The target is the ribonuclease VapC: MPRALIDTTVLFAAVYRRDSSHEAALPILKGTDRGSLPEAVVLDYVLAETLNGLTTHAGHNAAVDLLDRIEENSCFHIDSLNADAFATGKALFRQHEPLSFVDSCIIAYMQTEGLGYLYAFDDDFDAIEDVYRLDTATNPYDPN

The starting design is a 94-residue minibinder: DRDREFLRAAGLDSPRARAAFRIYRRTVARALAERDDLSPRQKEAKRRRFGERFAELYRRARERHGDLDRRQARDLLADLLRRVRRSSRFLGPD

The site on VapC is mostly helical. It combines acidic residues (D33, D65, D68, E71, E72) with basic ones (K30, R34, R69) and a hydrophobic patch around L29 and F76. The binder meets the acids with R35 from a loop, K46 and R53 from helix 3, and R83 and R86 from helix 4, while its F90 rests on the patch.

All structures and binding effects here are computed, and none is measured. Each step mutates the reference, meaning the best design so far.

## Step 1: S87W

Binder S87, in helix 4, hydrogen-bonds to target E72 and lies against it. Following S87W, the binder is predicted to hold the target less tightly. No reliable pose emerges, so the cause is uncertain, but in this background the indole may sacrifice the serine's bond without compensation.

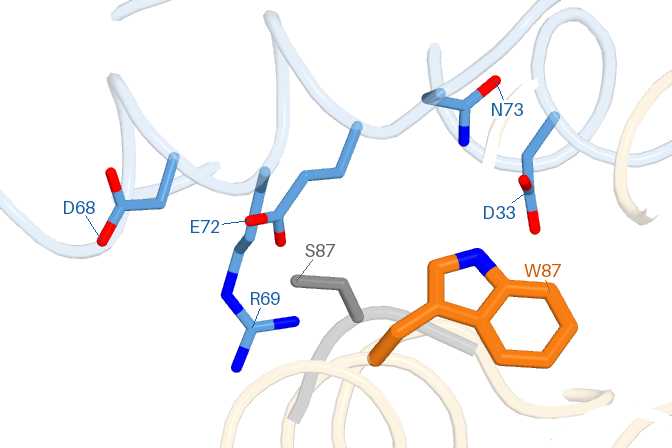
S87W overlaid on the reference pose near target D33 and E72, with the old side chain gray, the new one orange and target residues blue. Each close-up shows one of several predicted models, with close polar atoms joined by dashes; the text counts only contacts that most of the models share.

## Step 2: D37Y, R86W and L91I

Binder D37 grazes target R34, R86 forms salt bridges with target D65 and D68, and L91 leans on target K30. Introduce these three mutations and the result is a decline in predicted binding. The variant cannot be placed with confidence. Removing the charge of R86 is a plausible cost, though it is not tested separately.

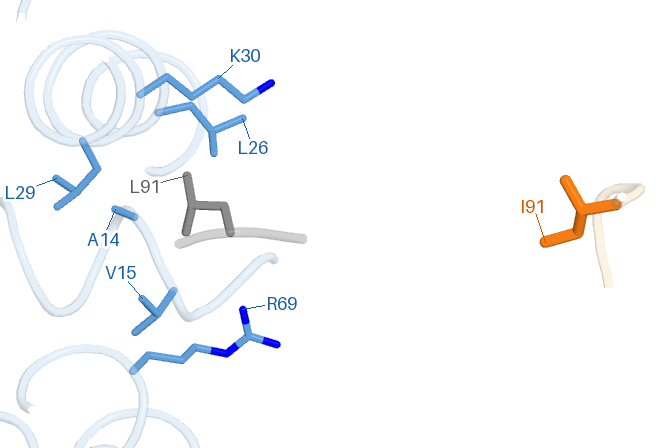
L91I overlaid on the reference pose, near target L26, L29 and K30.

## Step 3: F90Y

Binder F90 nestles among target residues including L29, L66, I70 and F76. In the F90Y variant, the modelled interaction is weakened. The pose is uncertain, but a hydroxyl may be costly to bury in such hydrophobic surroundings.

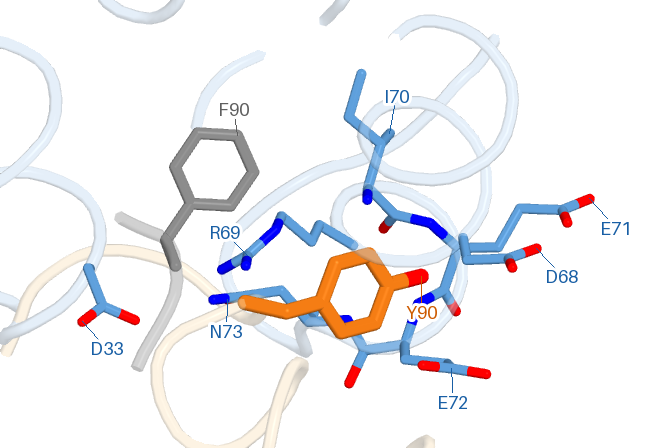
F90Y overlaid on the reference pose, near target D33, R69 and I70.

## Step 4: D37Y

The binder's loop residue D37, at the fringe of target R34, now changes alone. In a word, the prediction is worse. There is no dependable pose, and the marginal original contact does not explain the loss.

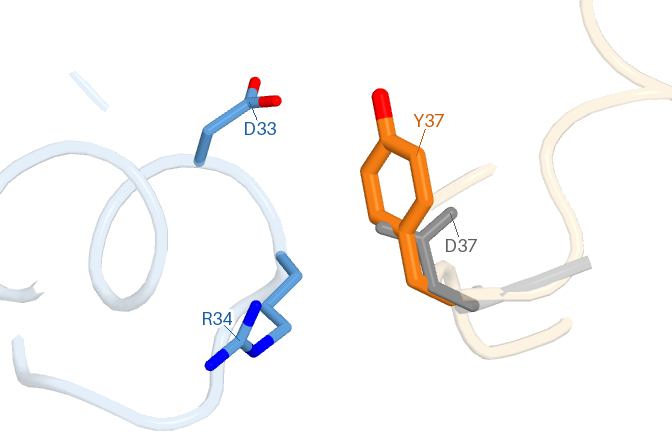
D37Y overlaid on the reference pose, beside target D33 and R34.

## Step 5: S87K and G92Y

Binder S87 bonds to target E72, and G92, in the tail, just reaches target R69. Introducing S87K and G92Y decreases the computed affinity. The geometry is unresolved. Lysine may fit poorly despite the nearby acids, or the tail may need glycine's flexibility.

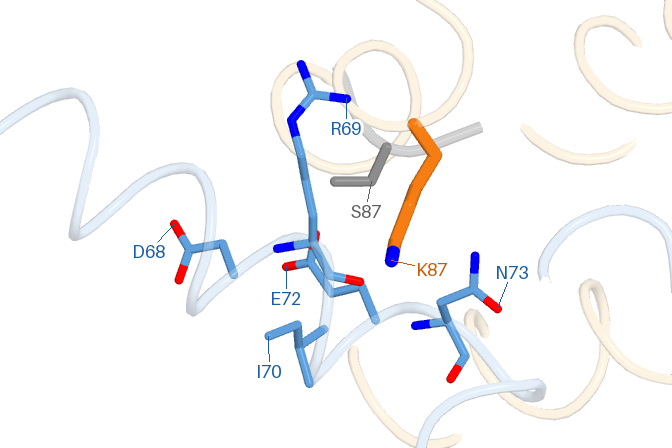
S87K overlaid on the reference pose, near target D68, R69 and E72.

## Step 6: R89L and L91F

Binder R89 makes a backbone hydrogen bond to target R69, and L91 touches target K30. In the double variant, predicted recognition is poorer than in the reference. Without a trustworthy pose, neither mutation can be singled out.

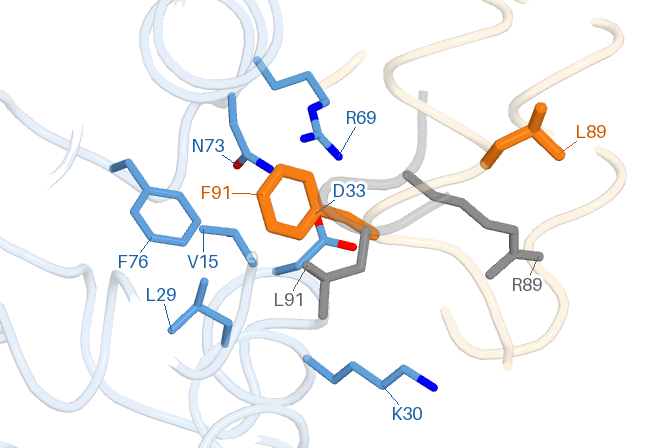
L91F and R89L, with target L29, K30, D33 and R69.

## Step 7: A45L, R49K and R83K

Binder A45 brushes target S74, R49 bonds to the backbone of target E71, and R83 pairs with target D68 and E72. With all three replaced, the binder is expected to bind less tightly, so the starting design remains the reference. No clear pose results. Lysine keeps the charge but may lack the reach and multiple hydrogen bonds of arginine; crowding by leucine is also possible.

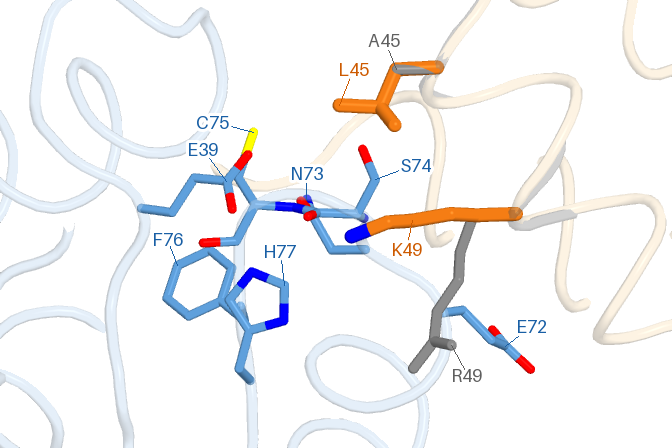
R49K and A45L overlaid on the reference pose, near target E72, N73 and S74.

## Step 8: L80M, S87W and L91F

In binder helix 4, L80 has no lasting target contact, S87 bonds to target E72, and L91 rests on target K30. Make these mutations together and predicted binding improves. All three enter the reference.

W87 now hydrogen-bonds to target D33, and F91 lies against target L29, D33, R69 and F76. M80 still has no steady partner. Binder F90 leaves target D33 and L66 and reaches V15 and L26. Since S87W and L91F each appeared in a losing variant, the aromatic residues probably cooperate in a rearranged interface, although an indirect role for M80 cannot be excluded.

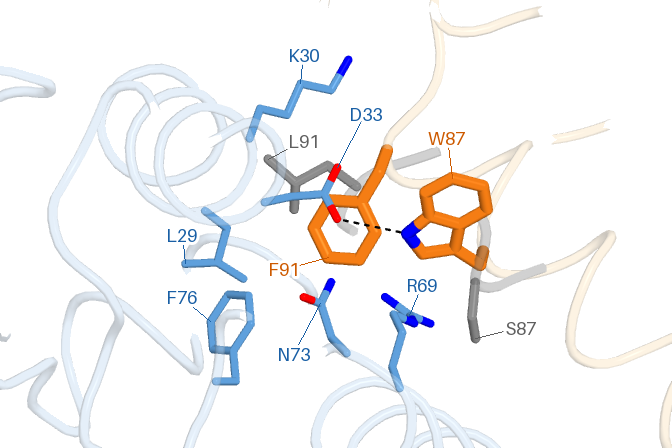
L91F and S87W near target L29, D33, R69 and F76, with the old binder overlaid on the new pose.

## Step 9: W87T

Binder W87 donates a hydrogen bond to target D33. In the W87T variant, the computed interaction is weakened. Threonine bonds to target E72, as serine did, and touches D68 and R69, while binder F90 loses target L26. This suggests that tryptophan helps here both through its own bond and by supporting the neighbouring rings.

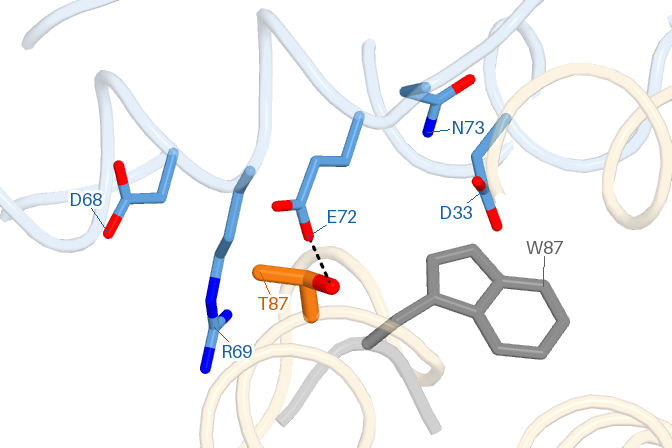
W87T, with target D33, D68, R69 and E72.

## Step 10: Q42W

Binder Q42, in helix 3, hydrogen-bonds to the backbone of target R34. Put briefly, the prediction for Q42W is far worse. No credible pose is found; the indole may simply be too large for this position.

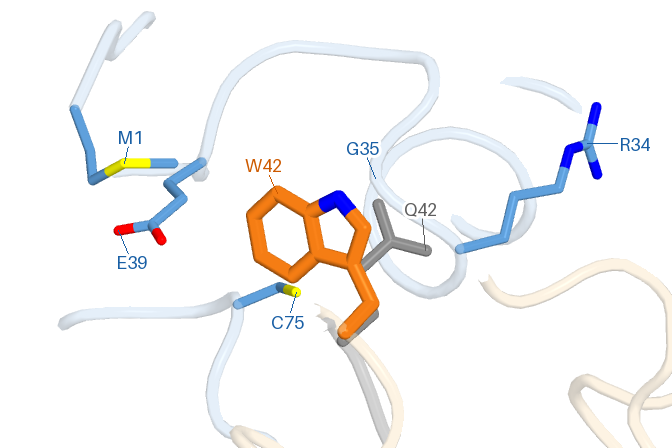
Q42W, with target M1, R34, G35 and C75.

## Step 11: Q42V

The same glutamine, bonded to the backbone of target R34, now becomes valine. Introducing Q42V increases the predicted affinity, and the mutation is kept. V42 only skims target D33, R34 and G35. Elsewhere, binder R86 gains contact with target R69, while F90 loses target L29 and F91 loses target F76. These contacts do not clearly explain the gain, but a compact nonpolar group may cost less to desolvate than an amide.

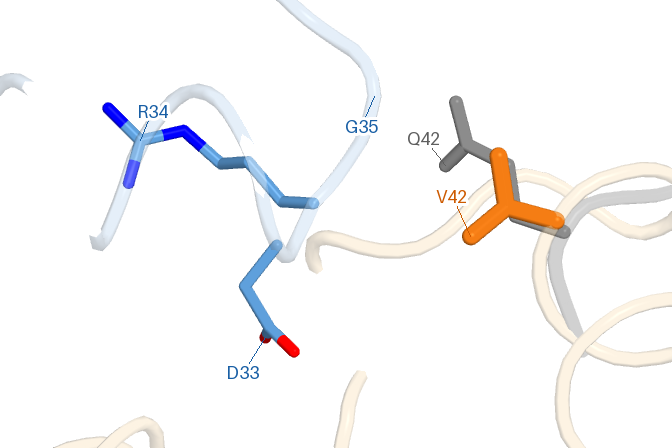
Q42V, with target D33, R34 and G35.

## Step 12: R35N and L38Q

In the binder's loop, R35 forms a salt bridge with target D33, and L38 lies on target R34. Following both mutations, the binder is predicted to bind far less tightly. Q38 retains its contact, but N35 finds no stable partner. Binder K46, R86 and W87 also lose their bonds to target N73, E72 and D33, respectively. A new salt bridge from binder D37 to target R34 apparently cannot offset this disrupted polar network.

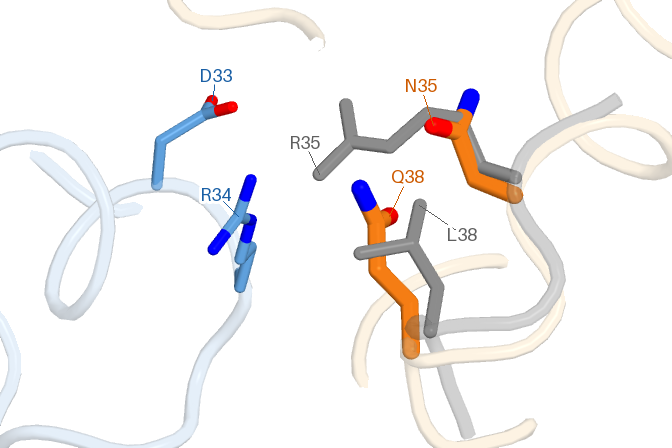
L38Q and R35N, with target D33 and R34.

## Step 13: R49K and F91L

Binder R49 bonds to the backbone of target E71, and F91 covers target L29, K30 and D33. Introduce R49K and F91L and modelled binding declines. K49 touches target E72 and S74 but lacks the backbone bond. L91 no longer reaches target K30, which instead bonds to the backbone of binder G92, and binder R86 loses target E72. Either smaller side chain could be responsible.

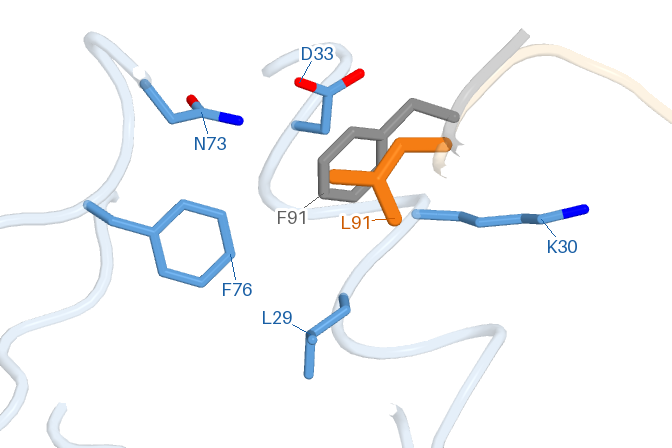
F91L, with target L29, K30 and D33.

## Step 14: V42Q and R89Y

Binder V42 lightly contacts target D33, R34 and G35, while R89 now has no persistent partner. In this variant, the predicted interaction is greatly weakened, and the pose becomes uncertain. Restoring glutamine presumably undoes the gain of step 11, but earlier designs docked with Q42, so tyrosine probably adds to the damage.

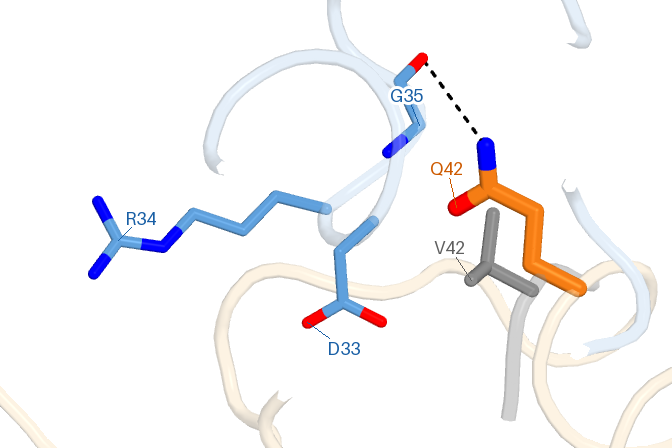
V42Q, with target D33, R34 and G35.

## Step 15: K46R

Binder K46 engages both the carboxylate and the backbone of target D33, and bonds to target N73. The computed verdict on K46R is far worse. Arginine keeps these bonds and adds one to target S74, so its own contacts do not explain the result. As in step 12, binder D37 gains target R34 while binder R86 loses target E72, hinting that the larger group shifts the interface.

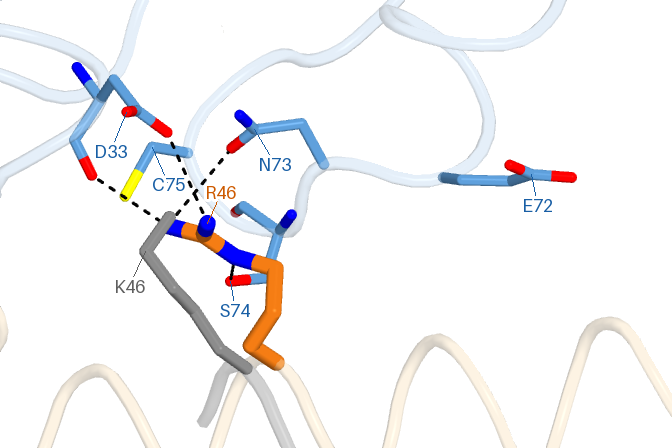
K46R, with target D33, N73 and S74.

## Step 16: P93E

Binder P93 lies in the tail without steady target contact. Introducing P93E lowers the expected affinity. Glutamate finds no partner either, and binder F90 loses target L26. Proline's rigidity may help position the preceding aromatic residues.

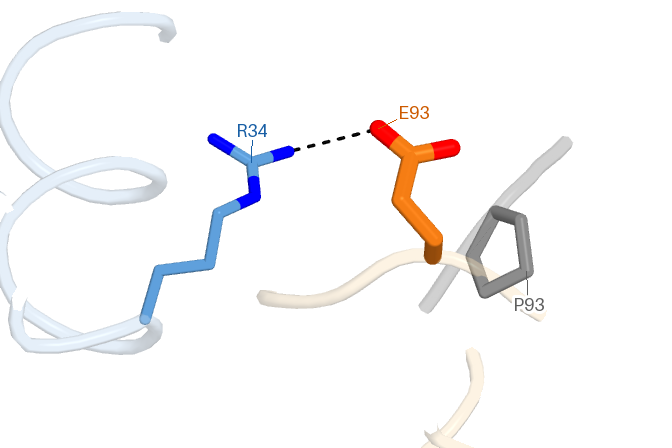
P93E, with target R34.

## Step 17: I23A and V42I

Binder I23, in helix 2, has no regular target contact, and V42 only skims target D33, R34 and G35. In the double variant, predicted recognition is improved over the reference, and both mutations are retained. I42 settles against target R34 and G35, while A23 stays out of contact. The extra carbon at position 42 plausibly fills a small gap, though its effect is not separated from that of I23A.

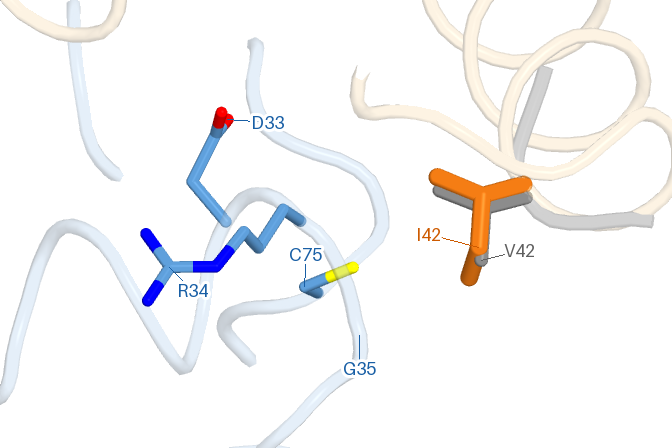
V42I, with target D33, R34, G35 and C75.

## Step 18: R71E

Binder R71, in helix 4, makes no sustained contact with the target. Following R71E, the binder is predicted to bind about as tightly as the reference, which stays unchanged. The glutamate is also clear of the target, probably explaining why charge reversal is tolerated.

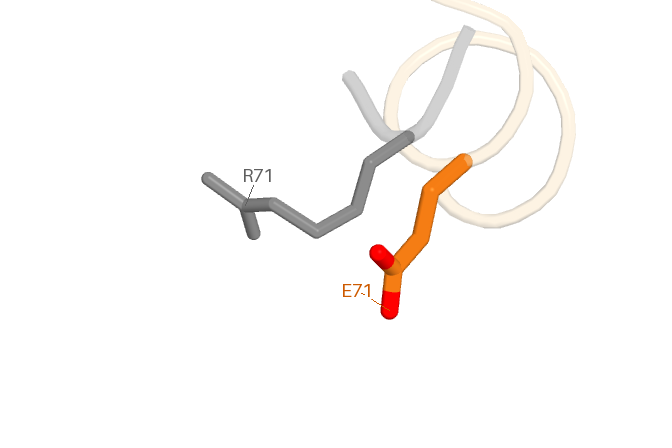
R71E, with no target residue near enough to draw.

## What the target favors

The best design comes from step 17 and carries I23A, Q42I, L80M, S87W and L91F. Its interface is confidently modelled, and its predicted binding is far better than that of the starting design.

Its sequence is: DRDREFLRAAGLDSPRARAAFRAYRRTVARALAERDDLSPRIKEAKRRRFGERFAELYRRARERHGDLDRRQARDLLADMLRRVRRWSRFFGPD

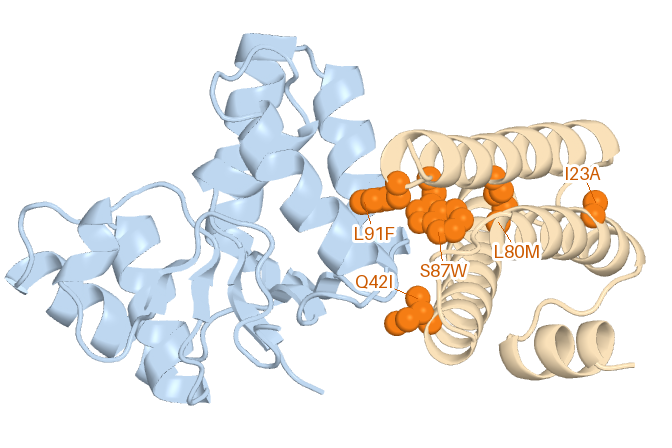
The final complex, with the target pale blue, the binder pale orange and side chains that differ from the start as orange spheres.

The predictions favor a binder that surrounds target D33 with R35, K46 and W87, and meets the acidic stretch from target D65 to E72 with arginines at 49, 53, 83 and 86. Phenylalanines at binder positions 90 and 91 cover target V15, L26, L29 and K30, and tryptophan at 87 is favored only in designs that also carry F91 and M80. Position 42 suits a modest, branched hydrophobic side chain against target R34 and G35.

The predictions argue against tryptophan at binder position 42, arginine at 46 and glutamate in place of P93, and, in the starting background, against tyrosine at 37 or 90. Conserving charge is no guarantee: every variant that exchanges lysine and arginine at this interface is predicted to bind more weakly.